The target is an addiction module toxin of the RelE/StbE family, from Leptospiraceae. The site in question is a surface built mostly of β-strands, with adjoining loop and helix residues, and the binder is an antibody Fv.

Toxin sequence: MFQIAETETFEEEIKALRLQQRFDKARKTIYSMLKENPYYGKKLKGNYAGLYRYRLGDYRLIYSIDEEEQIVFMLHVVQRKDAY

Starting heavy and light chains: VH: QVQLVESGGGLVKPGGSLRLSCAASGFTFSDARMNWVRQAPGKGLEWVGRIRNKDDGYTTDHAAPVKGRFAISRDDSENTLYLQMNSLKTEDTAVYYCTTSVYLSDNGVSVFKNVWGQGTMVTVSS VL: DIQMTQSPSSLSASVGDRVTITCRAGQSIGNLLNWYQQKPGKAPKLLIYAFGMRASGVPSRFSGSGSGTDFTLTISSLQREDFATYYCQQKKSGYSFGGGTKVEIK

The two are predicted to dock like this:
């Protein structure tokens, strides 16, 4: 089972977008799903090639998968129109 | 205080054996995936191998130059990682480090840190 | 075993210079690349993980970029404490390191 690690950048972006309460409500469900299978997200191309995204309403959670360490790094939060 | 401390280095003749230890503290050792990395004097870093945790069945992988000669094991009750080195060669002379990524869990979210010991010197010489 | 080719092997620079170091993987590693700094007699210190994420406490002058097979570490304004050897490491399979780049004072 994978572990989830939030990066400082991810935490700062959650705060800057004022998503703390909304994300806190959704976090348990999203992280439970990613811990079971982090490949539920869509694999990205272009500037984020090799990363994954998971939808949160009008936002996208950008993350990386380290298969050998069994960890998911939460990297960025972007608005849908900025995520492509 | 996350800490790794290697020990057991020393002088050994070619063909000999040596066992290194890495004592861990300040994190949940049983969850950690542990690595050995070595550095020959004046040379670069070389990954030696790793051992996975209990949930992954304690499986190991080794770099080709040491495969079949080195064995990695761990004792989760003693928070200790081991490297058994057999059939030692002069090219195994190096400082040996243990290293890991530490995940300090808080409400199902892990805080990430990368930790290295200060190393232990192994000299293989006739 | 994924071969990592790091260049240059050494460089000389002055305080305030922009320094770039490159690392090429023999096959795609996605974003699974770390950068380390090592000073003589010390253990390596993680600078960058997941190709572009700074480790805790690492100054913002350090940045990573790239993807797939080609990666770059940039130091935007070199400081006295940055003279060290730098290593890339792939984290996809077998965790091999690049050969290192020694950054020396000019």
């Amino acid at each position: 089972m994978f572990q989830i690690a939030e990066t400082e950048t991810f935490e700062e972006e959650i705060k800057a977008l004022r998503l703390q309460q909304r994300f806190d409500k959704a976090r348990k469900t999203i992280y439970s799903m990613l811990k079971e299978n982090p490949y539920y997200g869509k694999k990205l191309k272009g500037n984020y090639a090799g990363l994954y995204r998971y939808r949160l309403g009008d936002y996208r959670l950008i993350y990386s998968i380290d298969e050998e360490e069994q960890i998911v790094f939460m990297l960025h939060v972007v608005q849908r129109k900025d995520a492509y | 205080q996350v800490q790794l401390v290697e020990s057991g280095g020393g002088l050994v003749k070619p063909g000999g054996s040596l066992r290194l230890s890495c004592a861990a503290s300040g994190f949940t050792f049983s969850d950690a995936r542990m690595n050995w990395v070595r550095q020959a004097p004046g040379k670069g870093l070389e990954w030696v191998g790793r051992i996975r945790n209990k949930d992954d069945g304690y499986t190991t992988d080794h770099a080709a130059p040491v495969k079949g000669r080195f064995a990695i094991s761990r004792d989760d009750s003693e928070n200790t990682l081991y490297l058994q080195m057999n059939s030692l060669k002069t090219e195994d002379t190096a400082v040996y480090y243990c290293t890991t990524s530490v995940y300090l869990s808080d409400n199902g979210v892990s805080v990430f840190k990368n930790v290295w010991g200060q190393g232990t010197m192994v000299t293989v010489s006739s | 075993d994924i071969q990592m080719t790091q260049s240059p092997s050494s460089l000389s620079a002055s305080v305030g210079d922009r320094v770039t170091i490159t690392c090429r993987a023999g096959q795609s590693i996605g974003n699974l690349l770390n950068w380390y700094q090592q000073k003589p007699g010390k253990a390596p210190k993680l600078l960058i993980y997941a190709f572009g994420m700074r480790a805790s406490g690492v100054p913002s002058r350090f940045s990573g970029s790239g993807s797939g097979t080609d990666f770059t570490l940039t130091i935007s304004s070199l400081q006295r404490e940055d003279f060290a050897t730098y290593y890339c490491q792939q984290k996809k399979s077998g965790y091999s390191f690049g050969g290192g780049t020694k950054v020396e004072i000019k």

Residues are numbered sequentially along each chain, without an antibody numbering scheme. The toxin's strands present nonpolar side chains such as Ala5, Ile71 and Phe73, next to an acidic loop carrying Glu68 and Glu69. Every structure and outcome described here comes from computation, and nothing has been measured. Each round makes its swaps in the current lead, which at first is the starting design.

In the first round, light Tyr95→Phe is predicted to be damaging. This CDR-L3 tyrosine lies against toxin Glu68 and Glu69 and hydrogen-bonds to the latter. Phenylalanine keeps the ring and lacks only the hydroxyl, yet the variant cannot be placed reliably on the toxin, which suggests that the hydrogen bond matters. Tyrosine stays.

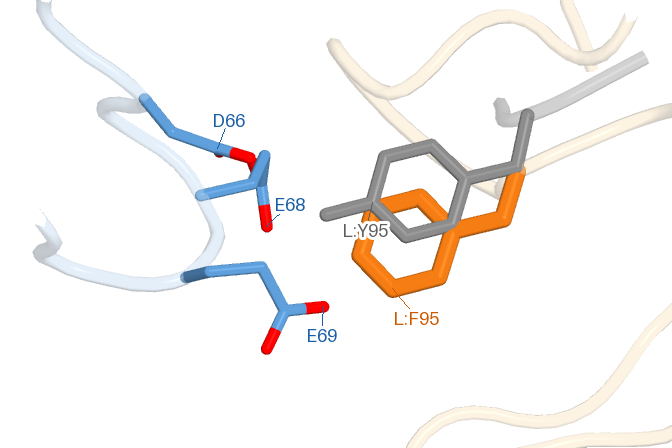
Light Tyr95→Phe beside toxin Asp66, Glu68 and Glu69, with the old side chain in gray, the new one in orange and toxin residues in blue. Throughout, dashed lines are the polar contacts of just the one model drawn; only those that persist from model to model count as bonds in the text.

Heavy Ser110→Arg + light Met53→Leu is expected to reduce affinity. The CDR-H3 serine pairs its backbone with that of toxin Ile4, while the CDR-L2 methionine rests on toxin Thr7, Thr9 and Leu75. A bulky arginine might disturb the pairing, but without a dependable model of the variant neither swap can be blamed. Both are dropped.

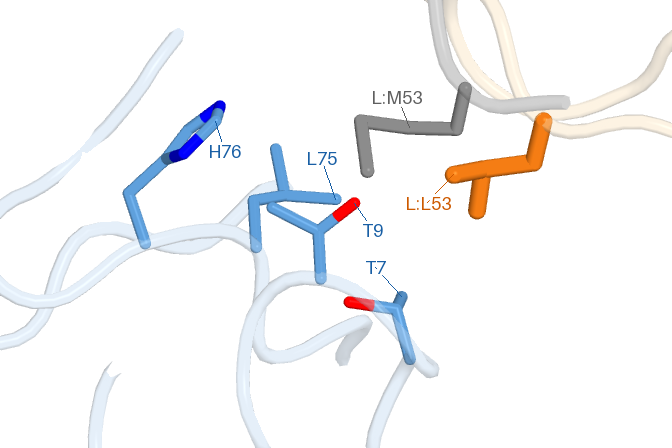
Light Met53→Leu with toxin Thr7, Thr9, Leu75 and His76.

The third round, heavy Arg50→Trp, is predicted to be damaging. From CDR-H2, the arginine presses against toxin Glu68 and forms a salt bridge with it. Tryptophan offers bulk without charge, and no convincing complex emerges. The lost ion pair is the likely cause, and the arginine remains.

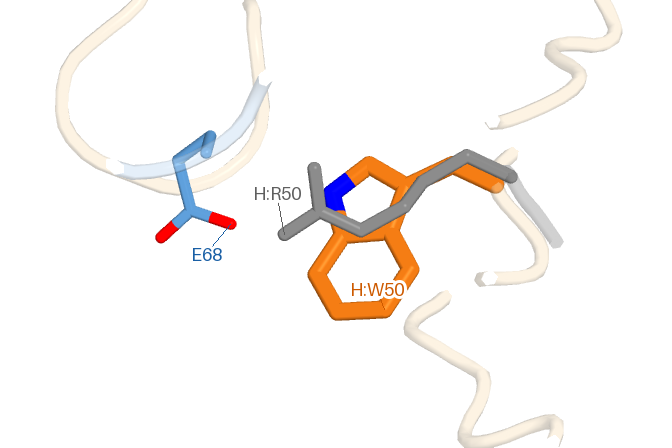
Heavy Arg50→Trp next to toxin Glu68.

With heavy Arg50→Ser + light Tyr95→Arg, affinity is expected to fall. The pair removes a salt bridge to toxin Glu68 and the hydroxyl that bonds to toxin Glu69. Although the binding geometry is uncertain, it appears that a positive charge in CDR-L3 cannot simply stand in for those interactions. The current lead is unchanged.

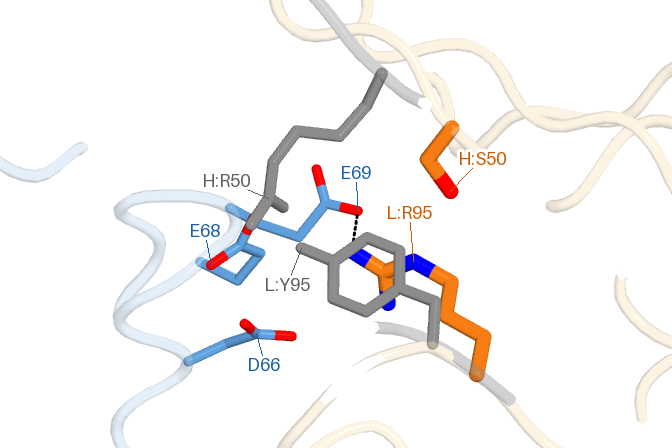
Heavy Arg50→Ser + light Tyr95→Arg around toxin Asp66, Glu68 and Glu69.

Next, heavy Arg33→Ser + light Lys91→Arg is predicted to be damaging. The CDR-H1 arginine lies along toxin Glu69 and Gln70 and hydrogen-bonds to the Glu69 backbone, while the CDR-L3 lysine pairs with that glutamate's charge. Shortening arginine to serine is the more drastic change, but the variant has no trustworthy structure and either swap could contribute. Neither is kept.

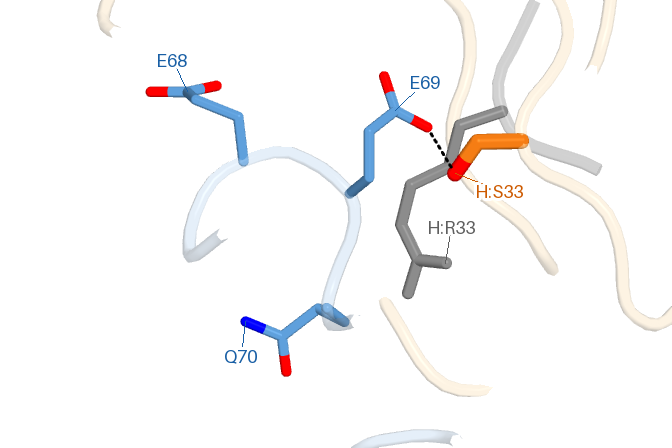
Heavy Arg33→Ser with toxin Glu68, Glu69 and Gln70.

Round six, heavy Arg52→Glu + light Ala50→Gln, is expected to reduce affinity sharply. The CDR-H2 arginine forms another salt bridge with toxin Glu68, which already has heavy Asp61 close by, so reversing the charge probably turns attraction into repulsion. The CDR-L2 alanine only grazes toxin Ser64, and glutamine may not fit in its place. No reliable complex is available to check either idea, and the pair is discarded.

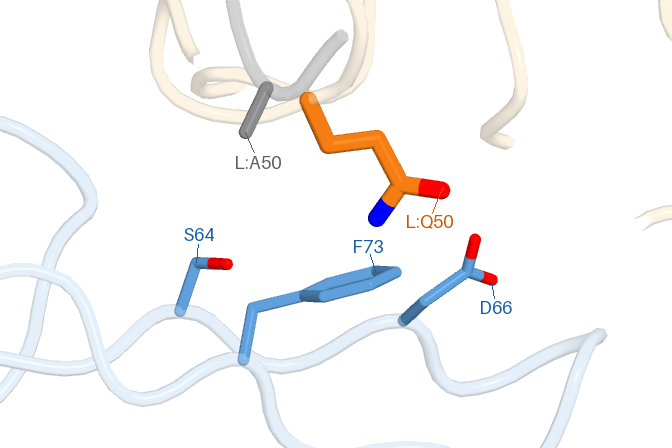
Light Ala50→Gln, with the variant laid onto the earlier design's pose, near toxin Ser64, Asp66 and Phe73.

Light Gly30→Arg + light Met53→Ser is predicted to be advantageous. In CDR-L1, arginine just reaches toxin Gly50, where glycine had no steady partner. The serine keeps methionine's contact with toxin Thr7 but gives up Thr9 and Leu75, and light Ser56 loses its hydrogen bond to toxin Glu8. These contacts do not readily explain the gain. Both swaps enter the current lead.

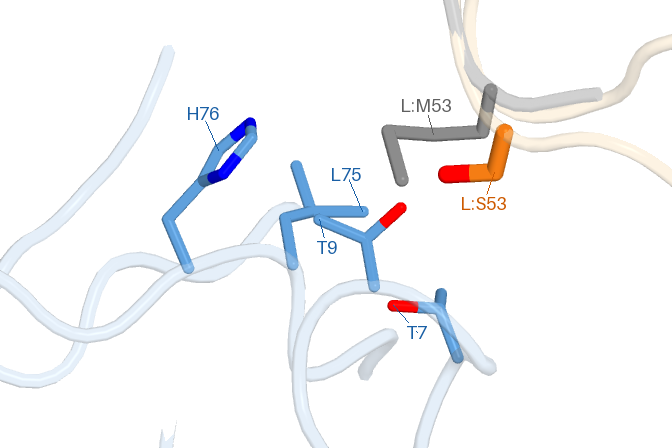
Light Met53→Ser with toxin Thr7, Thr9, Leu75 and His76.

In round eight, heavy Ser110→Gly + light Ser53→Asn is expected to reduce affinity. The heavy serine now hydrogen-bonds to toxin Gln3 as well as the Ile4 backbone, whereas glycine merely brushes Ile4. The light asparagine sits on toxin Thr7 as serine did. The lost bonds are a plausible cause, though the two swaps are not separated here, and both serines stay.

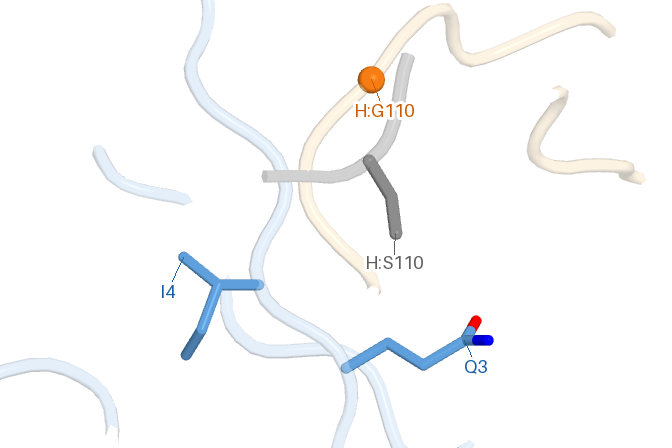
Heavy Ser110→Gly beside toxin Gln3 and Ile4.

For heavy Tyr103→His + light Tyr95→Pro, the predicted effect is damaging. The CDR-H3 tyrosine leans on toxin Ile71, while histidine makes only a glancing contact with toxin Ile4. Proline loses the hydrogen bond to toxin Glu69 and scarcely meets Glu68. Heavy Arg33, Gly108 and Val109 also lose contacts with toxin Glu68, Lys35 and Tyr31 respectively, suggesting a wider loosening. The pair is set aside.

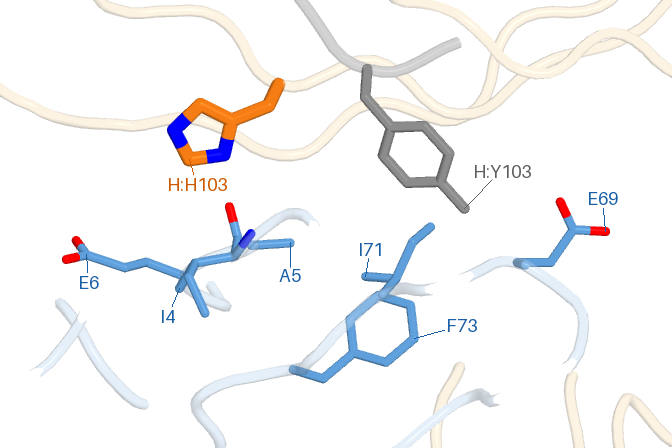
Heavy Tyr103→His among toxin residues including Ile4, Ala5, Ile71 and Phe73.

Heavy Tyr103→Leu + heavy Phe112→Tyr is expected to enhance affinity. Leucine keeps the contact with toxin Ile71 and adds Gln3. Further along CDR-H3, the new tyrosine settles on toxin Ile71 and Phe73, where phenylalanine only skimmed Phe73. Better coverage of this nonpolar patch seems to outweigh the contacts that heavy Gly108, Val109 and Ser110 lose with toxin Lys35, Tyr31 and Ile4. The swaps share the credit and are carried forward.

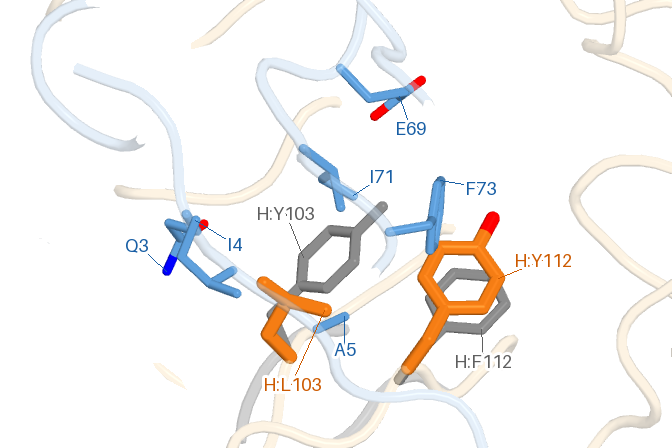
Heavy Tyr103→Leu + heavy Phe112→Tyr with toxin residues including Gln3, Ala5, Ile71 and Phe73.

The eleventh round, heavy Asn114→Gln + light Gly94→Leu, is predicted to be advantageous. Neither position, in CDR-H3 and CDR-L3 respectively, makes steady contact with the toxin before or after. An effect on loop shape is conceivable, but the contacts offer no explanation. The current lead takes both swaps.

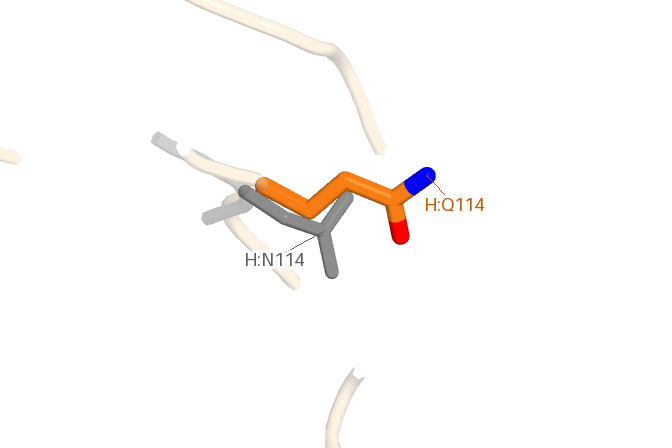
Heavy Asn114→Gln, with no toxin residue close enough to be drawn.

On its own, light Phe51→Ala is expected to enhance affinity. The CDR-L2 ring has only a marginal contact with toxin Leu51, and alanine has no steady one. Light Asn31, however, gains a hydrogen bond to toxin Ser64, so removing the ring may let neighbouring CDR-L1 sit more favorably. The alanine is kept.

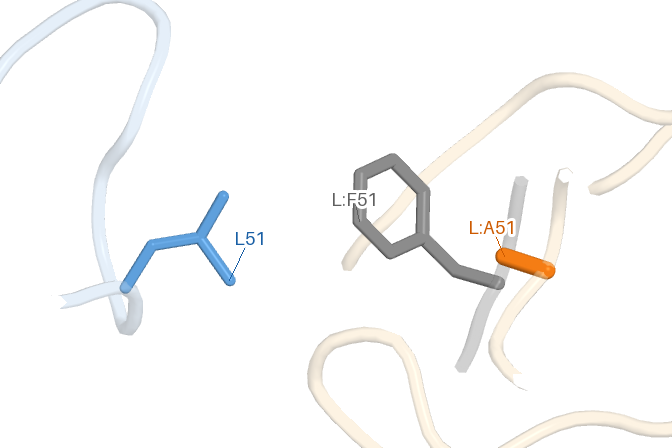
Light Phe51→Ala near toxin Leu51.

Heavy Tyr112→Ser is predicted to be severely damaging. In place of a ring seated on toxin Ile71 and Phe73, serine offers faint contacts with toxin Ala5 and Phe73, and light Ala50 also loses its packing against Phe73. This single swap argues that a large side chain is needed to cover the nonpolar patch. Tyrosine is retained.

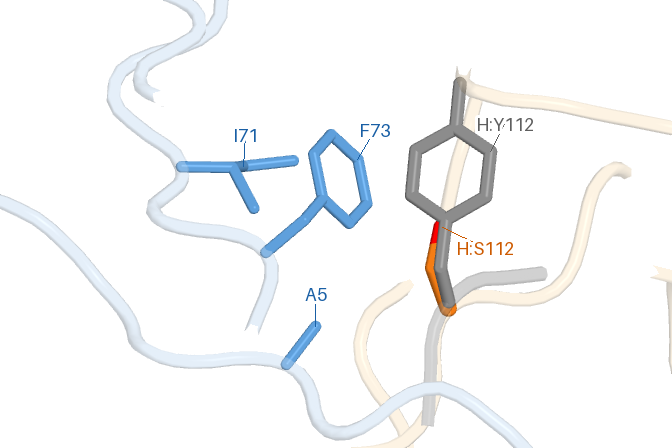
Heavy Tyr112→Ser with toxin Ala5, Ile71 and Phe73.

In round fourteen, light Arg30→Leu is predicted to be tolerated. In the current lead the arginine hydrogen-bonds to the backbone of toxin Ile65, while leucine lies against toxin Ala49 and Gly50. One kind of contact apparently compensates for the other, and with no clear gain the arginine stays.

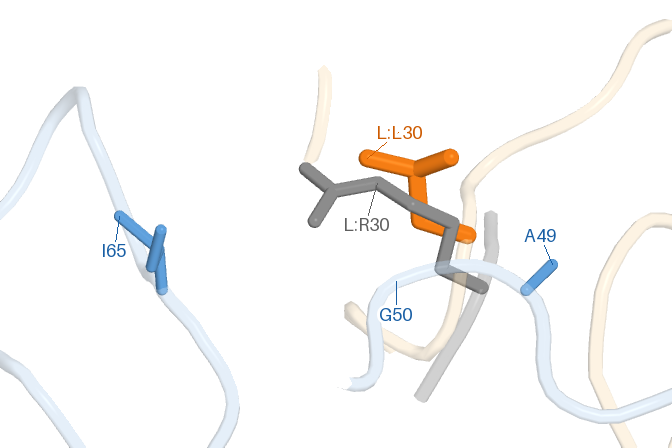
Light Arg30→Leu beside toxin Ala49, Gly50 and Ile65.

Made alone, heavy Ser110→Gly is expected to leave affinity about the same. Serine's backbone now pairs with toxin Glu6, and glycine keeps that bond while adding one to Ile4. Heavy Gly108 and Val109 also engage toxin Ile4, and the backbone of heavy Asn107 bonds to toxin Lys35, yet these additions bring no evident benefit. The setback in round eight may therefore reflect the accompanying swap or the earlier surroundings. Serine remains.

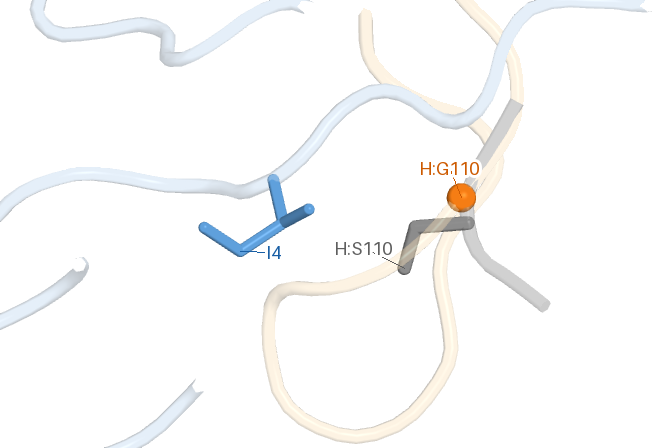
Heavy Ser110→Gly next to toxin Ile4.

Light Arg30→Val is predicted to be tolerated. Valine gives up the hydrogen bond to the toxin's Ile65 backbone and rests on Gly50. As with leucine, the result suggests that this position does not depend on a positive charge. The current lead stands.

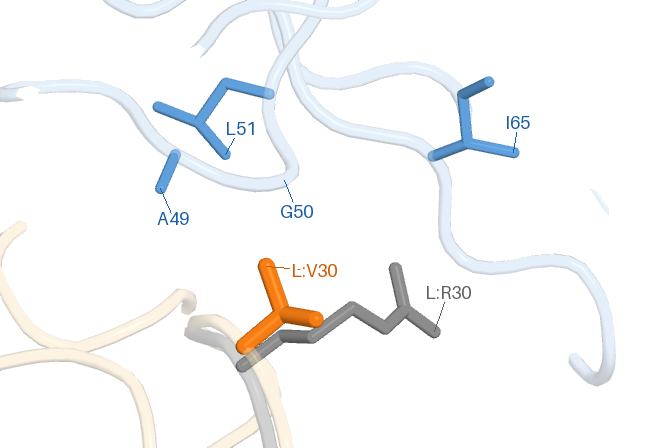
Light Arg30→Val with toxin Ala49, Gly50, Leu51 and Ile65.

For heavy Arg33→His + light Leu32→Lys, a large reduction in affinity is expected. The arginine hydrogen-bonds to toxin Gln70 and to the backbones of Glu68 and Glu69, whereas histidine hardly reaches the two glutamates. In CDR-L1, lysine replaces leucine's packing on toxin Asp66 with salt bridges to Asp66 and Glu67 and a bond to the Ile65 backbone. Meanwhile heavy Arg50 and light Ala50 lose their packing on toxin Glu68 and Phe73, and light Tyr95 its bond to toxin Glu69. The new ion pairs seem unable to offset this disruption, whichever swap causes it, and both swaps are rejected.

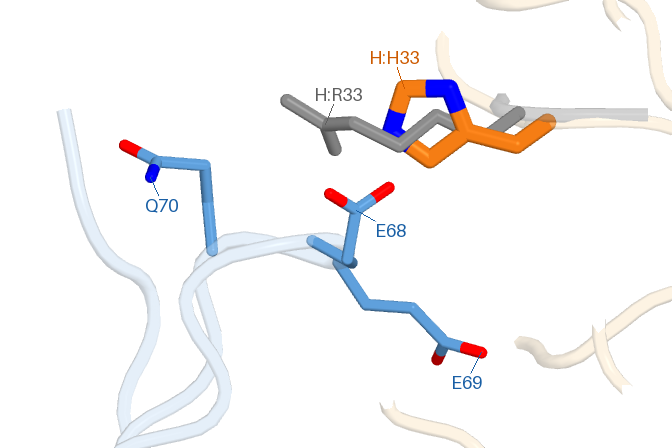
Heavy Arg33→His with toxin Glu68, Glu69 and Gln70.

The best design is the one reached in round twelve, and it is predicted to bind far better than the start. It carries heavy Tyr103→Leu + Phe112→Tyr + Asn114→Gln and light Gly30→Arg + Phe51→Ala + Met53→Ser + Gly94→Leu.

Final heavy and light chains: VH: QVQLVESGGGLVKPGGSLRLSCAASGFTFSDARMNWVRQAPGKGLEWVGRIRNKDDGYTTDHAAPVKGRFAISRDDSENTLYLQMNSLKTEDTAVYYCTTSVLLSDNGVSVYKQVWGQGTMVTVSS VL: DIQMTQSPSSLSASVGDRVTITCRAGQSIRNLLNWYQQKPGKAPKLLIYAAGSRASGVPSRFSGSGSGTDFTLTISSLQREDFATYYCQQKKSLYSFGGGTKVEIK

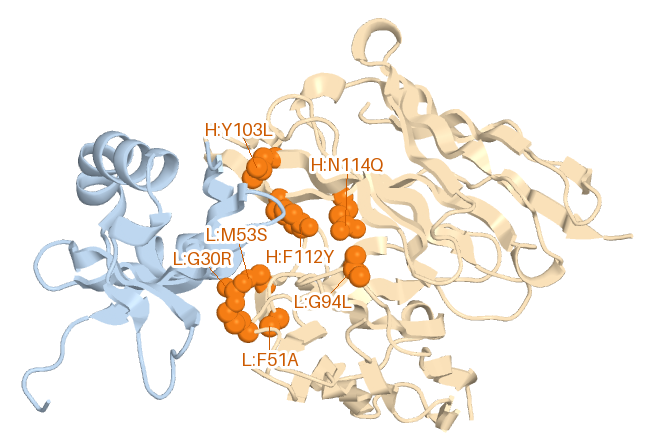
The whole final complex, with the toxin in pale blue, the antibody in pale orange and the side chains that differ from the start as orange spheres.

Against this toxin, the predictions favor a binder that surrounds the acidic loop with well-placed cations and hydrogen-bond donors. Heavy Arg50 and Arg52 pair with toxin Glu68, light Lys91 and the hydroxyl of light Tyr95 meet toxin Glu69, and the long side chain of heavy Arg33 reaches the loop's backbone. Single swaps support heavy Arg50 and light Tyr95 directly, while the case for the others rests on contacts and paired swaps. Over toxin Ile71 and Phe73, the predictions favor a large aromatic residue at heavy 112, best seen as tyrosine accompanied by leucine at heavy 103.

The edges allow more freedom. Light 30 accepts arginine, leucine or valine, heavy 110 can pair through its backbone as serine or glycine in the final design, and light 51 does better with alanine than with phenylalanine. The changes to avoid, according to the predictions, are removing or reversing positive charge near toxin Glu68, stripping hydrogen-bond donors from around toxin Glu69, and leaving the nonpolar patch to a small polar side chain.